# Refining a minibinder against an AcrR family regulator

The starting design is a helical minibinder of 77 residues, set against an AcrR family DNA-binding transcriptional regulator from Tindallia, or possibly one domain of it. All structures and binding effects described here are inferred by computation, not measured.

Target sequence: MDAVAQEAEISKGGLLHYFKSKEALVKAMVEYTSESYREGVEQRVAHEELEKGMWTRSLIAETFEQAYDEEELNASFLMAVAMKPELLEPIKNAYKHWQQKIEKDGLDPIEASILRLAIDGLWMNKLMGLYQFDESLLHHVYERMIQKTMMMKPAIEEKKEEETKDE

Starting binder sequence: SAEEENNRQVEALMAAAREMLAQPDSKQQFFVVAYLVKRIKLALRGRKVTPEQRAEFESLKARLKAKRRRIYDMLMQ

A model of the two together, with the target as the first chain:
């Protein structure tokens, strides 16, 4: 058995024929993109040395990479909106999942949510081709976002509630 | 050993990428090609690779991304 067959066993598309419709293809692309993003985030979290803010930092890093590296797959979101918004259901579930992670990440959940909204804006801007950011500026924006996750003060109410439940 | 297993997995991924790149473009390859790009990105991030292996991974990744774009264009007609 060749190496492609071994890798394809894991791939959703390795054993599939052509999709019957554009809608089915777009649905598959949306689902694949969501799963690929999740895998990237989880690998980053597994390599984090600092538990506080690890999910937020990992989401930032993965979004910056995916926004500029997966254009064909990201375009499927625009196609889904135009064709049938229900095709975005995997993305809606993913957003709920990630929001829950960052709210319990040991950071101020308001500040962490501002960072999430900022990376959503970056992703949307790239997807729609609205503005070509200078590479140096993007690097500094990224570094500032990461730096903020190291310097945030946790919300007192969230911290007390979490510690009480763990006891 | 863990070093031998890591090298085996790195070499197997490179072999899979080379094999896919050797095939003519077809619509049914889209997700396999996308998957291989992702596996290379994760390997470069998380595995120990030699400078030679890293250079080859970067070259394979770029060629697979180009193949993915061509197949995407075929799918969207």
């Amino acid at each position: 058995m060749d190496a492609v067959a071994q890798e394809a066993e894991i791939s959703k598309g390795g054993l599939l024929h052509y999709f019957k419709s554009k809608e089915a293809l777009v649905k598959a692309m949306v689902e694949y993109t969501s799963e690929s993003y999740r895998e990237g985030v989880e690998q980053r979290v597994a390599h984090e040395e600092l538990e506080k803010g690890m999910w937020t930092r990992s989401l930032i890093a993965e979004t910056f990479e995916q926004a500029y590296d997966e254009e064909e797959l990201n375009a499927s979101f625009l196609m889904a909106v135009a064709m049938k918004p229900e095709l975005l259901e995997p993305i809606k579930n993913a957003y709920k999942h990630w929001q829950q992670k960052i709210e319990k990440d040991g950071l101020d959940p308001i500040e962490a949510s501002i960072l999430r909204l900022a990376i959503d804006g970056l992703w949307m801007n790239k997807l729609m081709g609205l503005y070509q950011f200078d590479e140096s500026l993007l690097h500094h924006v990224y570094e500032r976002m990461i730096q903020k996750t190291m310097m945030m003060k946790p919300a007192i109410e969230e911290k007390k509630e979490e510690e009480t439940k763990d006891e | 050993s863990a070093e031998e297993e890591n090298n085996r997995q790195v070499e197997a991924l490179m072999a899979a990428a080379r094999e896919m790149l050797a095939q003519p473009d077809s619509k049914q390859q889209f997700f396999v090609v996308a998957y291989l790009v992702k596996r290379i990105k994760l390997a470069l991030r998380g595995r120990k690779v030699t400078p030679e292996q890293r250079a080859e991974f970067e070259s394979l990744k770029a060629r697979l991304k180009a193949k993915r774009r061509r197949i995407y264009d075929m799918l969207m007609q």

The binder presents its second and third helices to the target. Its Phe30, Phe31, Tyr72, Leu75 and Met76 cover a hydrophobic surface that includes target Leu25, Met29, Tyr32 and Leu73. Alongside, its Lys38, Arg39, Lys41, Arg45, Lys65 and Arg68 form salt bridges with acidic target residues. Each mutant is compared with the parent sequence, meaning the best design so far.

## 1. Leucine in place of Arg39

Binder Arg39 forms a salt bridge with target Glu39. The leucine mutant ranks far lower and is discarded. Leu39 finds no stable partner, binder Ala34 loses its backbone hydrogen bond to target Tyr32, and binder Leu42 leaves Glu39. This acidic neighborhood probably calls for a positive charge.

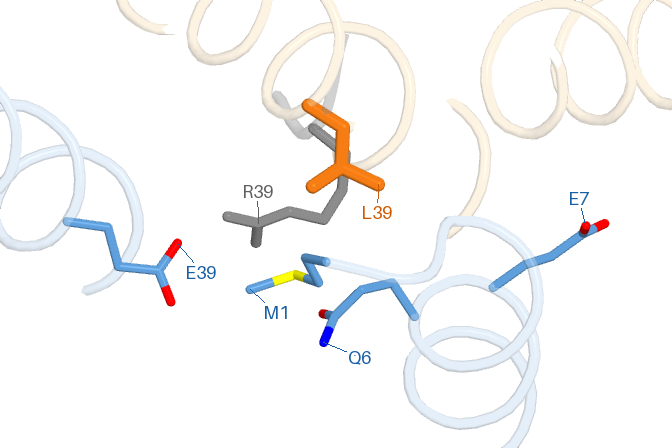
Leucine (new, orange) replaces binder Arg39 (old, gray), with target Met1, Gln6, Glu7 and Glu39 in blue. Dashes in these pictures mark polar contacts in a single prediction; some don't hold up in repeat predictions, and the text doesn't count them.

## 2. Arginine in place of Lys27

Binder Lys27 has no lasting contact with the target. The ranking hardly moves, so the parent sequence stays. Although binder Arg69 gains a salt bridge to target Glu72, Arg27 remains unengaged, which likely makes this exchange of positive residues neutral.

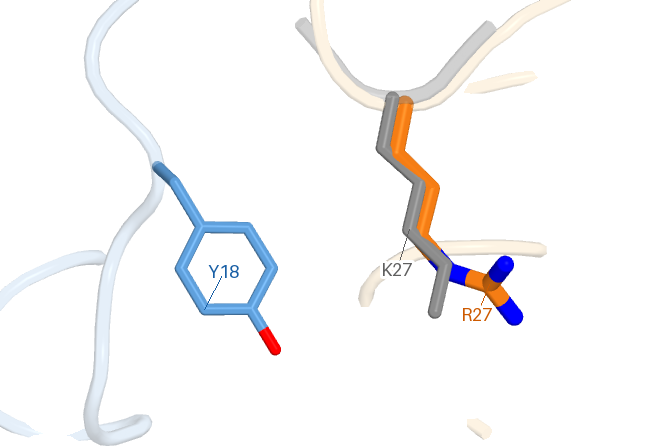
Arginine replaces binder Lys27, shown with target Tyr18.

## 3. Isoleucine in place of Phe30

The ring of binder Phe30 rests against target Met29 and Leu73. Isoleucine is strongly disfavored by the calculation and is not kept. It holds neither contact, and binder Arg68 loses its salt bridge to target Glu70, though other contacts form elsewhere. A shorter, branched side chain apparently cannot fill the ring's space, despite being hydrophobic.

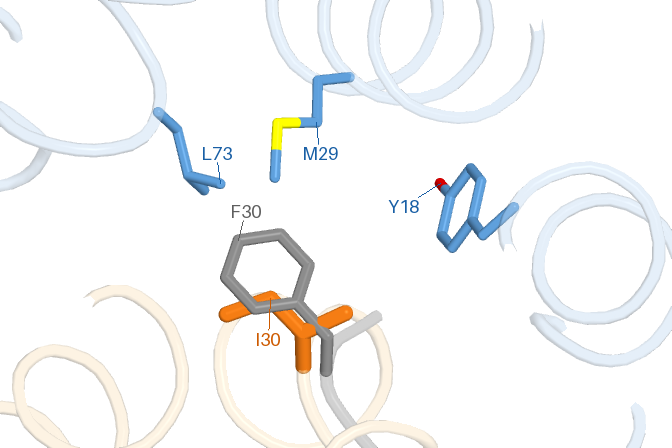
Isoleucine replaces binder Phe30, with target Tyr18, Met29 and Leu73.

## 4. Tyrosine in place of Lys41

Binder Lys41 pairs with target Glu65, Asp69 and Glu70. The modelled interface deteriorates, and lysine stays. Tyr41 hydrogen bonds to target Arg44, Glu62 and Glu65, but the lysine's salt bridges vanish, as do those from binder Arg45 to Glu65 and binder Arg68 to Glu70. Hydrogen bonds from a neutral side chain seem a poor substitute for charge in this acidic cluster.

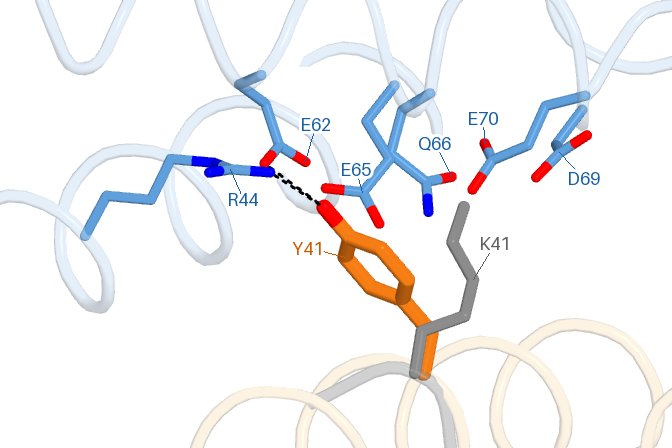
Tyrosine replaces binder Lys41 among target Arg44, Glu62, Glu65, Gln66, Asp69 and Glu70.

## 5. Methionine in place of both Gln28 and Phe31

Binder Gln28 grazes target Leu16 and Tyr18, while binder Phe31 lies against target Phe19, Leu25, Ala28, Met29 and Tyr32. The mutant ranks about level and is not adopted. Met28 meets target Leu16, His17 and Tyr18, and Met31 meets target Leu15, Phe19, Met29 and Tyr32, but binder Met76 leaves Leu25 and Met29. Gains and losses may cancel, though the two changes cannot be judged separately.

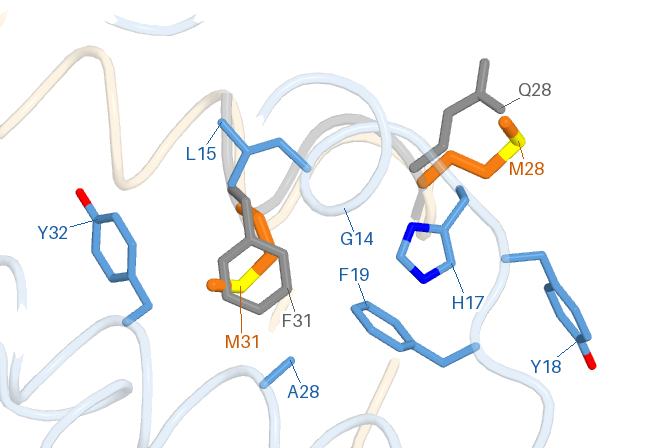
Methionines replace binder Gln28 and Phe31, with target Leu15, His17, Tyr18, Phe19, Ala28 and Tyr32.

## 6. Leucine in place of Ala15

Ala15, on the binder's first helix, makes no consistent target contact. The calculation is indifferent to the change, and alanine remains. Leu15 reaches target Ala3, a contact probably too small to matter.

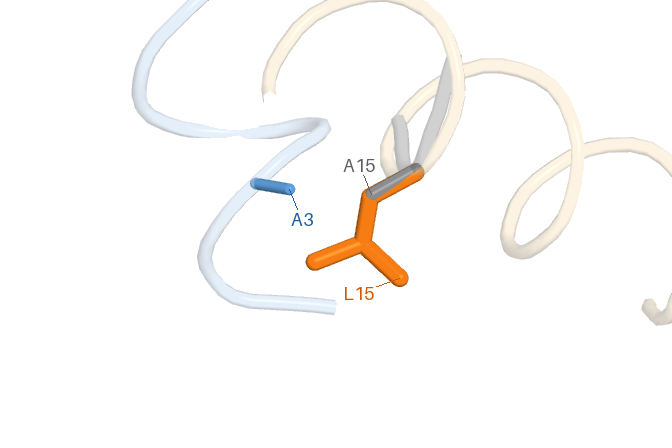
Leucine replaces binder Ala15 beside target Ala3.

## 7. Tyrosine in place of Lys27 and glutamine in place of Leu42

Binder Lys27 has no regular partner, whereas binder Leu42 lies against target Glu39 and Gln43, with a backbone hydrogen bond to the latter. Together the changes rank lower, and both are dropped. Tyr27 touches target Phe19, Gln42 contacts only Gln43, and the binder shifts position. Hydrogen bonds from binder Ala34, Lys38 and Arg45 to target Tyr32, Ser36 and Gly40, respectively, disappear. The shift may explain the decline, but neither change can be singled out.

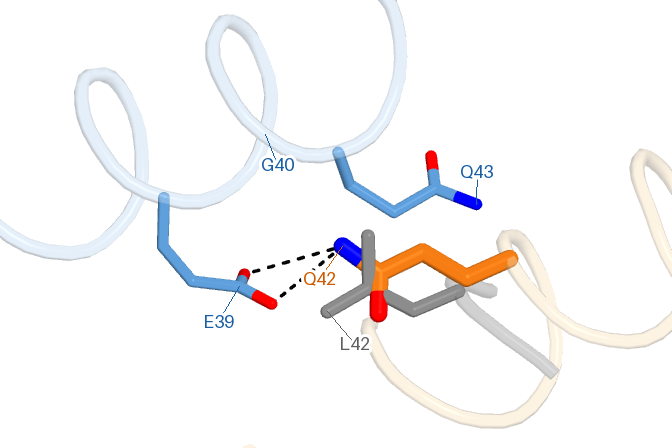
Glutamine replaces binder Leu42, with target Glu39, Gly40 and Gln43.

## 8. Threonine in place of Leu42

Here binder Leu42, which contacts target Glu39 and Gln43, changes alone. The result is roughly a tie, leaving the parent sequence in place. Thr42 still touches Gln43, binder Ala34 and Lys38 lose hydrogen bonds, and binder Arg39 switches from target Glu39 to Glu7. Leucine thus appears dispensable, and Arg39 may be served by either acidic partner.

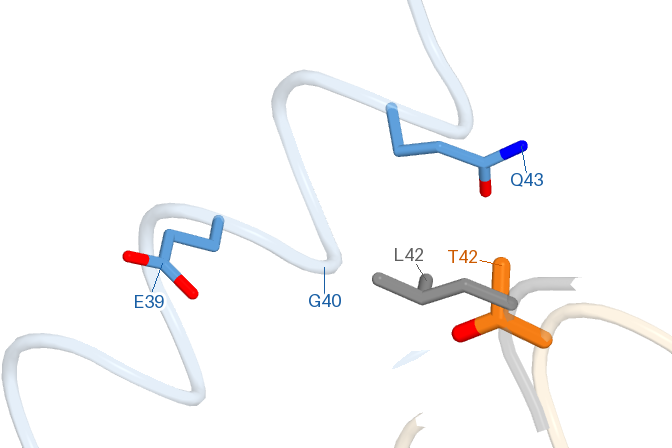
Threonine replaces binder Leu42, with target Glu39, Gly40 and Gln43.

## 9. Aspartate in place of Gly46

Binder Gly46 only brushes target Gln43 and His47. Aspartate is neither favored nor disfavored, so glycine stays. Asp46 leans on His47 and hydrogen bonds to it, a gain that may be offset by the cost of drawing a carboxylate away from water.

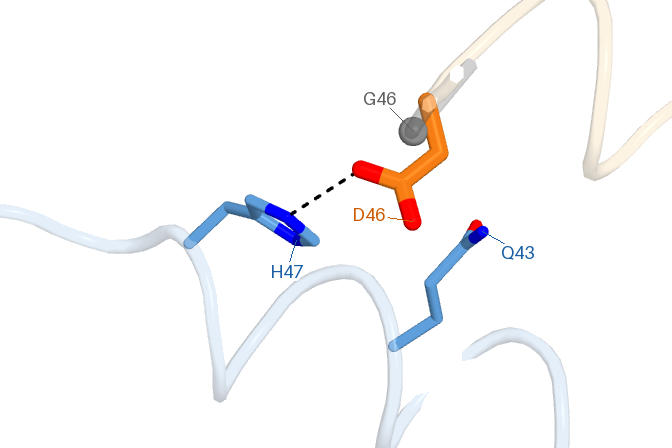
Aspartate replaces binder Gly46 near target Gln43 and His47.

## 10. Glutamate in place of Arg69

Arg69, on the binder's third helix, lies against target Glu72. This mutant ranks lower and is set aside. Glu69 keeps only marginal contact with Glu72, plausibly because the negative charges repel.

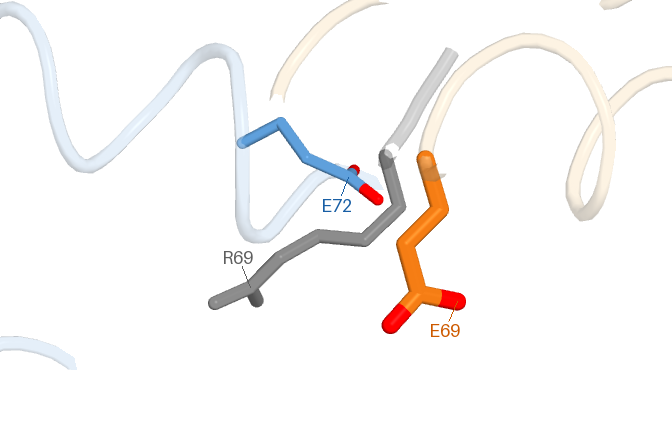
Glutamate replaces binder Arg69 near target Glu72.

## 11. Asparagine in place of Phe30

This change puts a small amide where binder Phe30 meets target Met29 and Leu73. The calculation disfavors it heavily, and phenylalanine is retained. The mutant cannot be placed reliably on the target, so it has no contacts to interpret. As with isoleucine, the missing ring is a likely cause, perhaps compounded by polarity on a hydrophobic surface.

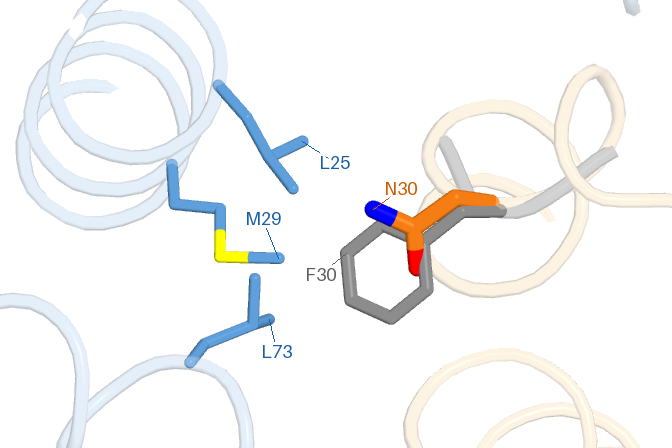
Asparagine replaces binder Phe30 in a mutant overlaid on the parent's pose, with target Leu25, Met29 and Leu73.

## 12. Glutamate in place of Gln28

Binder Gln28 makes glancing contact with target Leu16 and Tyr18. The mutant ranks higher and becomes the parent sequence. Glu28 is just as peripheral, skimming target Leu15 and Leu16. The change adds a negative charge at nearly constant size, but the contacts do not explain the gain.

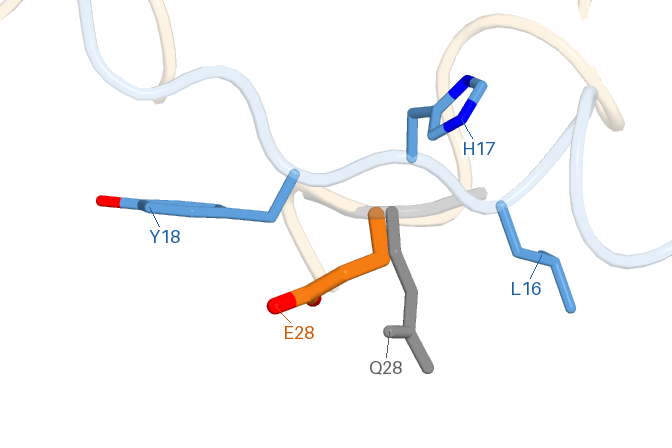
Glutamate replaces binder Gln28, with target Leu16, His17 and Tyr18.

## 13. Arginine in place of Tyr35

In the new parent, binder Tyr35 rests on target Glu7 and Ala8, and its backbone hydrogen bonds to target Tyr32. The modelled interface improves, and Arg35 is carried forward with Glu28.

Arg35 keeps that backbone bond, lies along target Ala8 and Ile10, hydrogen bonds to the Ala8 backbone, and forms salt bridges with target Glu9 and Glu39. Binder Arg39 gives up Glu39, while Ala16, Glu19 and Met20 of the binder's first helix gain contacts around target Val4 and Glu7. Arginine probably suits the site because its long stem packs while its charged tip reaches the acids.

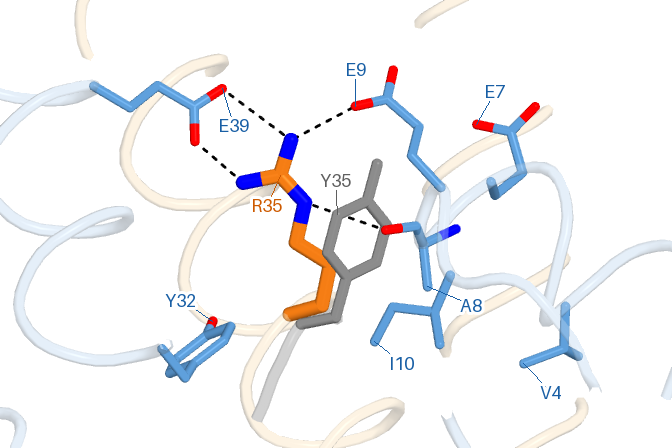
Arginine replaces binder Tyr35 among target Val4, Glu7, Ala8, Glu9, Ile10, Tyr32 and Glu39.

## 14. Leucine in place of Phe31 and tyrosine in place of Gly46

Binder Phe31 now contacts target Tyr18, Leu25, Ala28, Met29 and Tyr32, and binder Gly46 scarcely reaches target Gln43 and His47. The pair is favored by the calculation, and both changes join the parent sequence.

Leu31 keeps only Ala28 and Tyr32, while Tyr46 lies across Gln43 and His47 and hydrogen bonds to the backbone of target Arg44. Binder Phe30 gains target Glu72 and binder Ala34 gains target Leu73, although binder Leu42 and Arg45 lose hydrogen bonds. Tyrosine may extend the interface, or leucine may let its neighbors settle closer, but neither is tested alone.

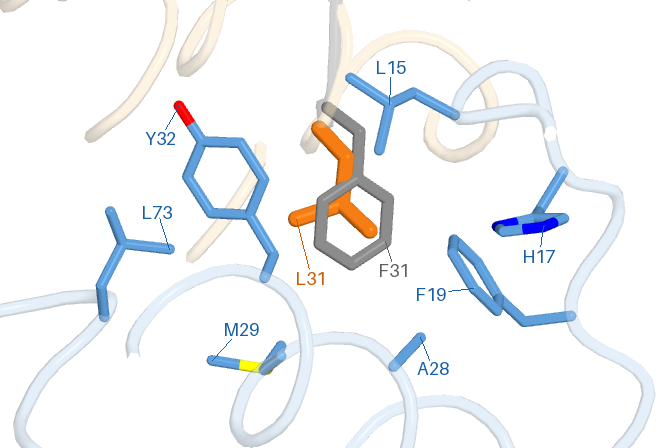
Leucine replaces binder Phe31, with target Leu15, His17, Phe19, Ala28, Met29, Tyr32 and Leu73.

## 15. Histidine in place of Phe30

In this parent, binder Phe30 touches target Met29, Glu72 and Leu73. With histidine the modelled interface deteriorates, so the change is dropped. His30 retains only Met29, binder Met20 leaves target Val4, and binder Arg69 loses its salt bridge to Glu72. A smaller, more polar ring seems to do only part of phenylalanine's job.

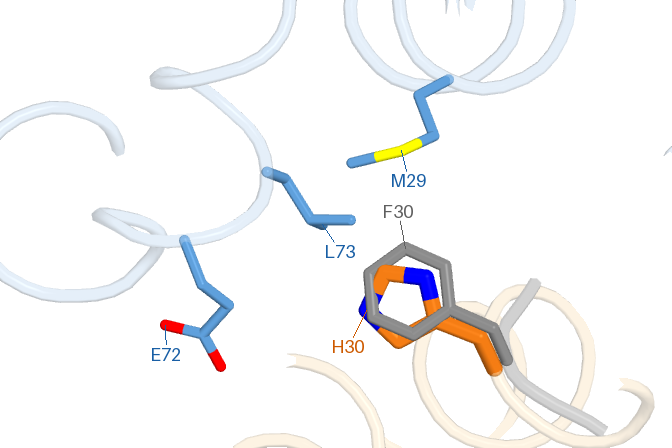
Histidine replaces binder Phe30, with target Met29, Glu72 and Leu73.

## 16. Leucine in place of Met20

Binder Met20 sits against target Val4. The ranking is essentially unchanged, and methionine stays. Leu20 keeps the contact, with minor rearrangements nearby, suggesting that either hydrophobic side chain can cover the valine.

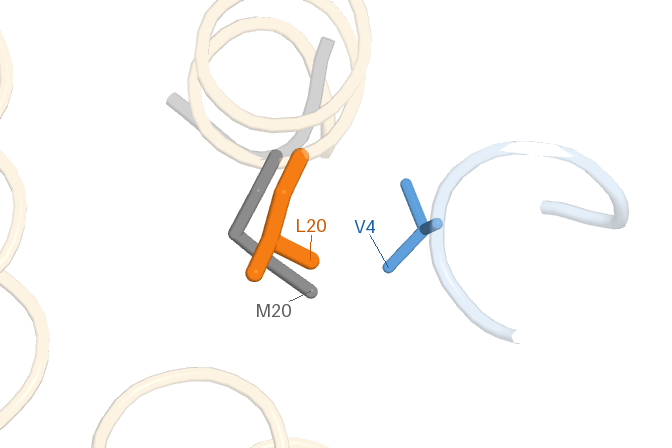
Leucine replaces binder Met20 beside target Val4.

## The resulting design and what the target wants

The best design is mutant 14, with glutamate in place of Gln28, leucine in place of Phe31, arginine in place of Tyr35 and tyrosine in place of Gly46. It ranks far higher than the start, and its interface is predicted with confidence.

Final binder sequence: SAEEENNRQVEALMAAAREMLAQPDSKEQFLVVARLVKRIKLALRYRKVTPEQRAEFESLKARLKAKRRRIYDMLMQ

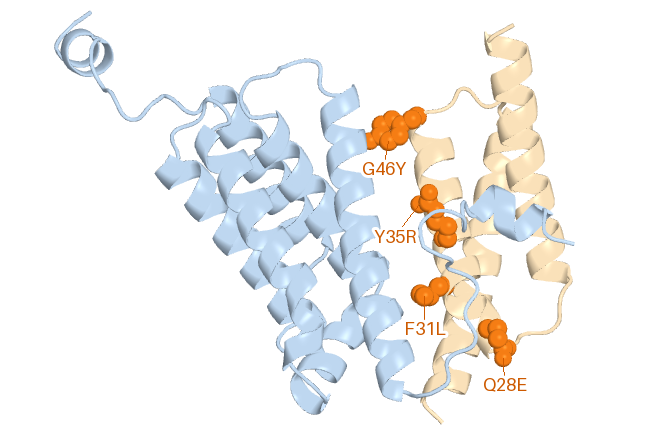
The final complex shows the target in pale blue and the binder in pale orange, with changed side chains as orange spheres.

The predictions favor a large, nonpolar ring at binder position 30, against target Met29 and Leu73, where phenylalanine outranks isoleucine, asparagine and histidine. Binder Tyr72, Leu75 and Met76 extend this packing, though they are untested. Leucine at binder position 31 and tyrosine at 46 are favored as a pair, and glutamate at 28 is favored for unclear reasons.

Facing the target's acidic residues, the predictions favor long, positive side chains on the binder: Arg35 and Arg39 toward target Glu7, Glu9 and Glu39, Lys41 toward target Glu65, Asp69 and Glu70, and Arg69 toward target Glu72. Binder positions 15, 20, 27 and 42 tolerate the single changes tried without gaining from them. The changes to avoid, by these calculations, are a smaller or more polar residue at binder position 30, loss of charge at 39 or 41, and charge reversal at 69.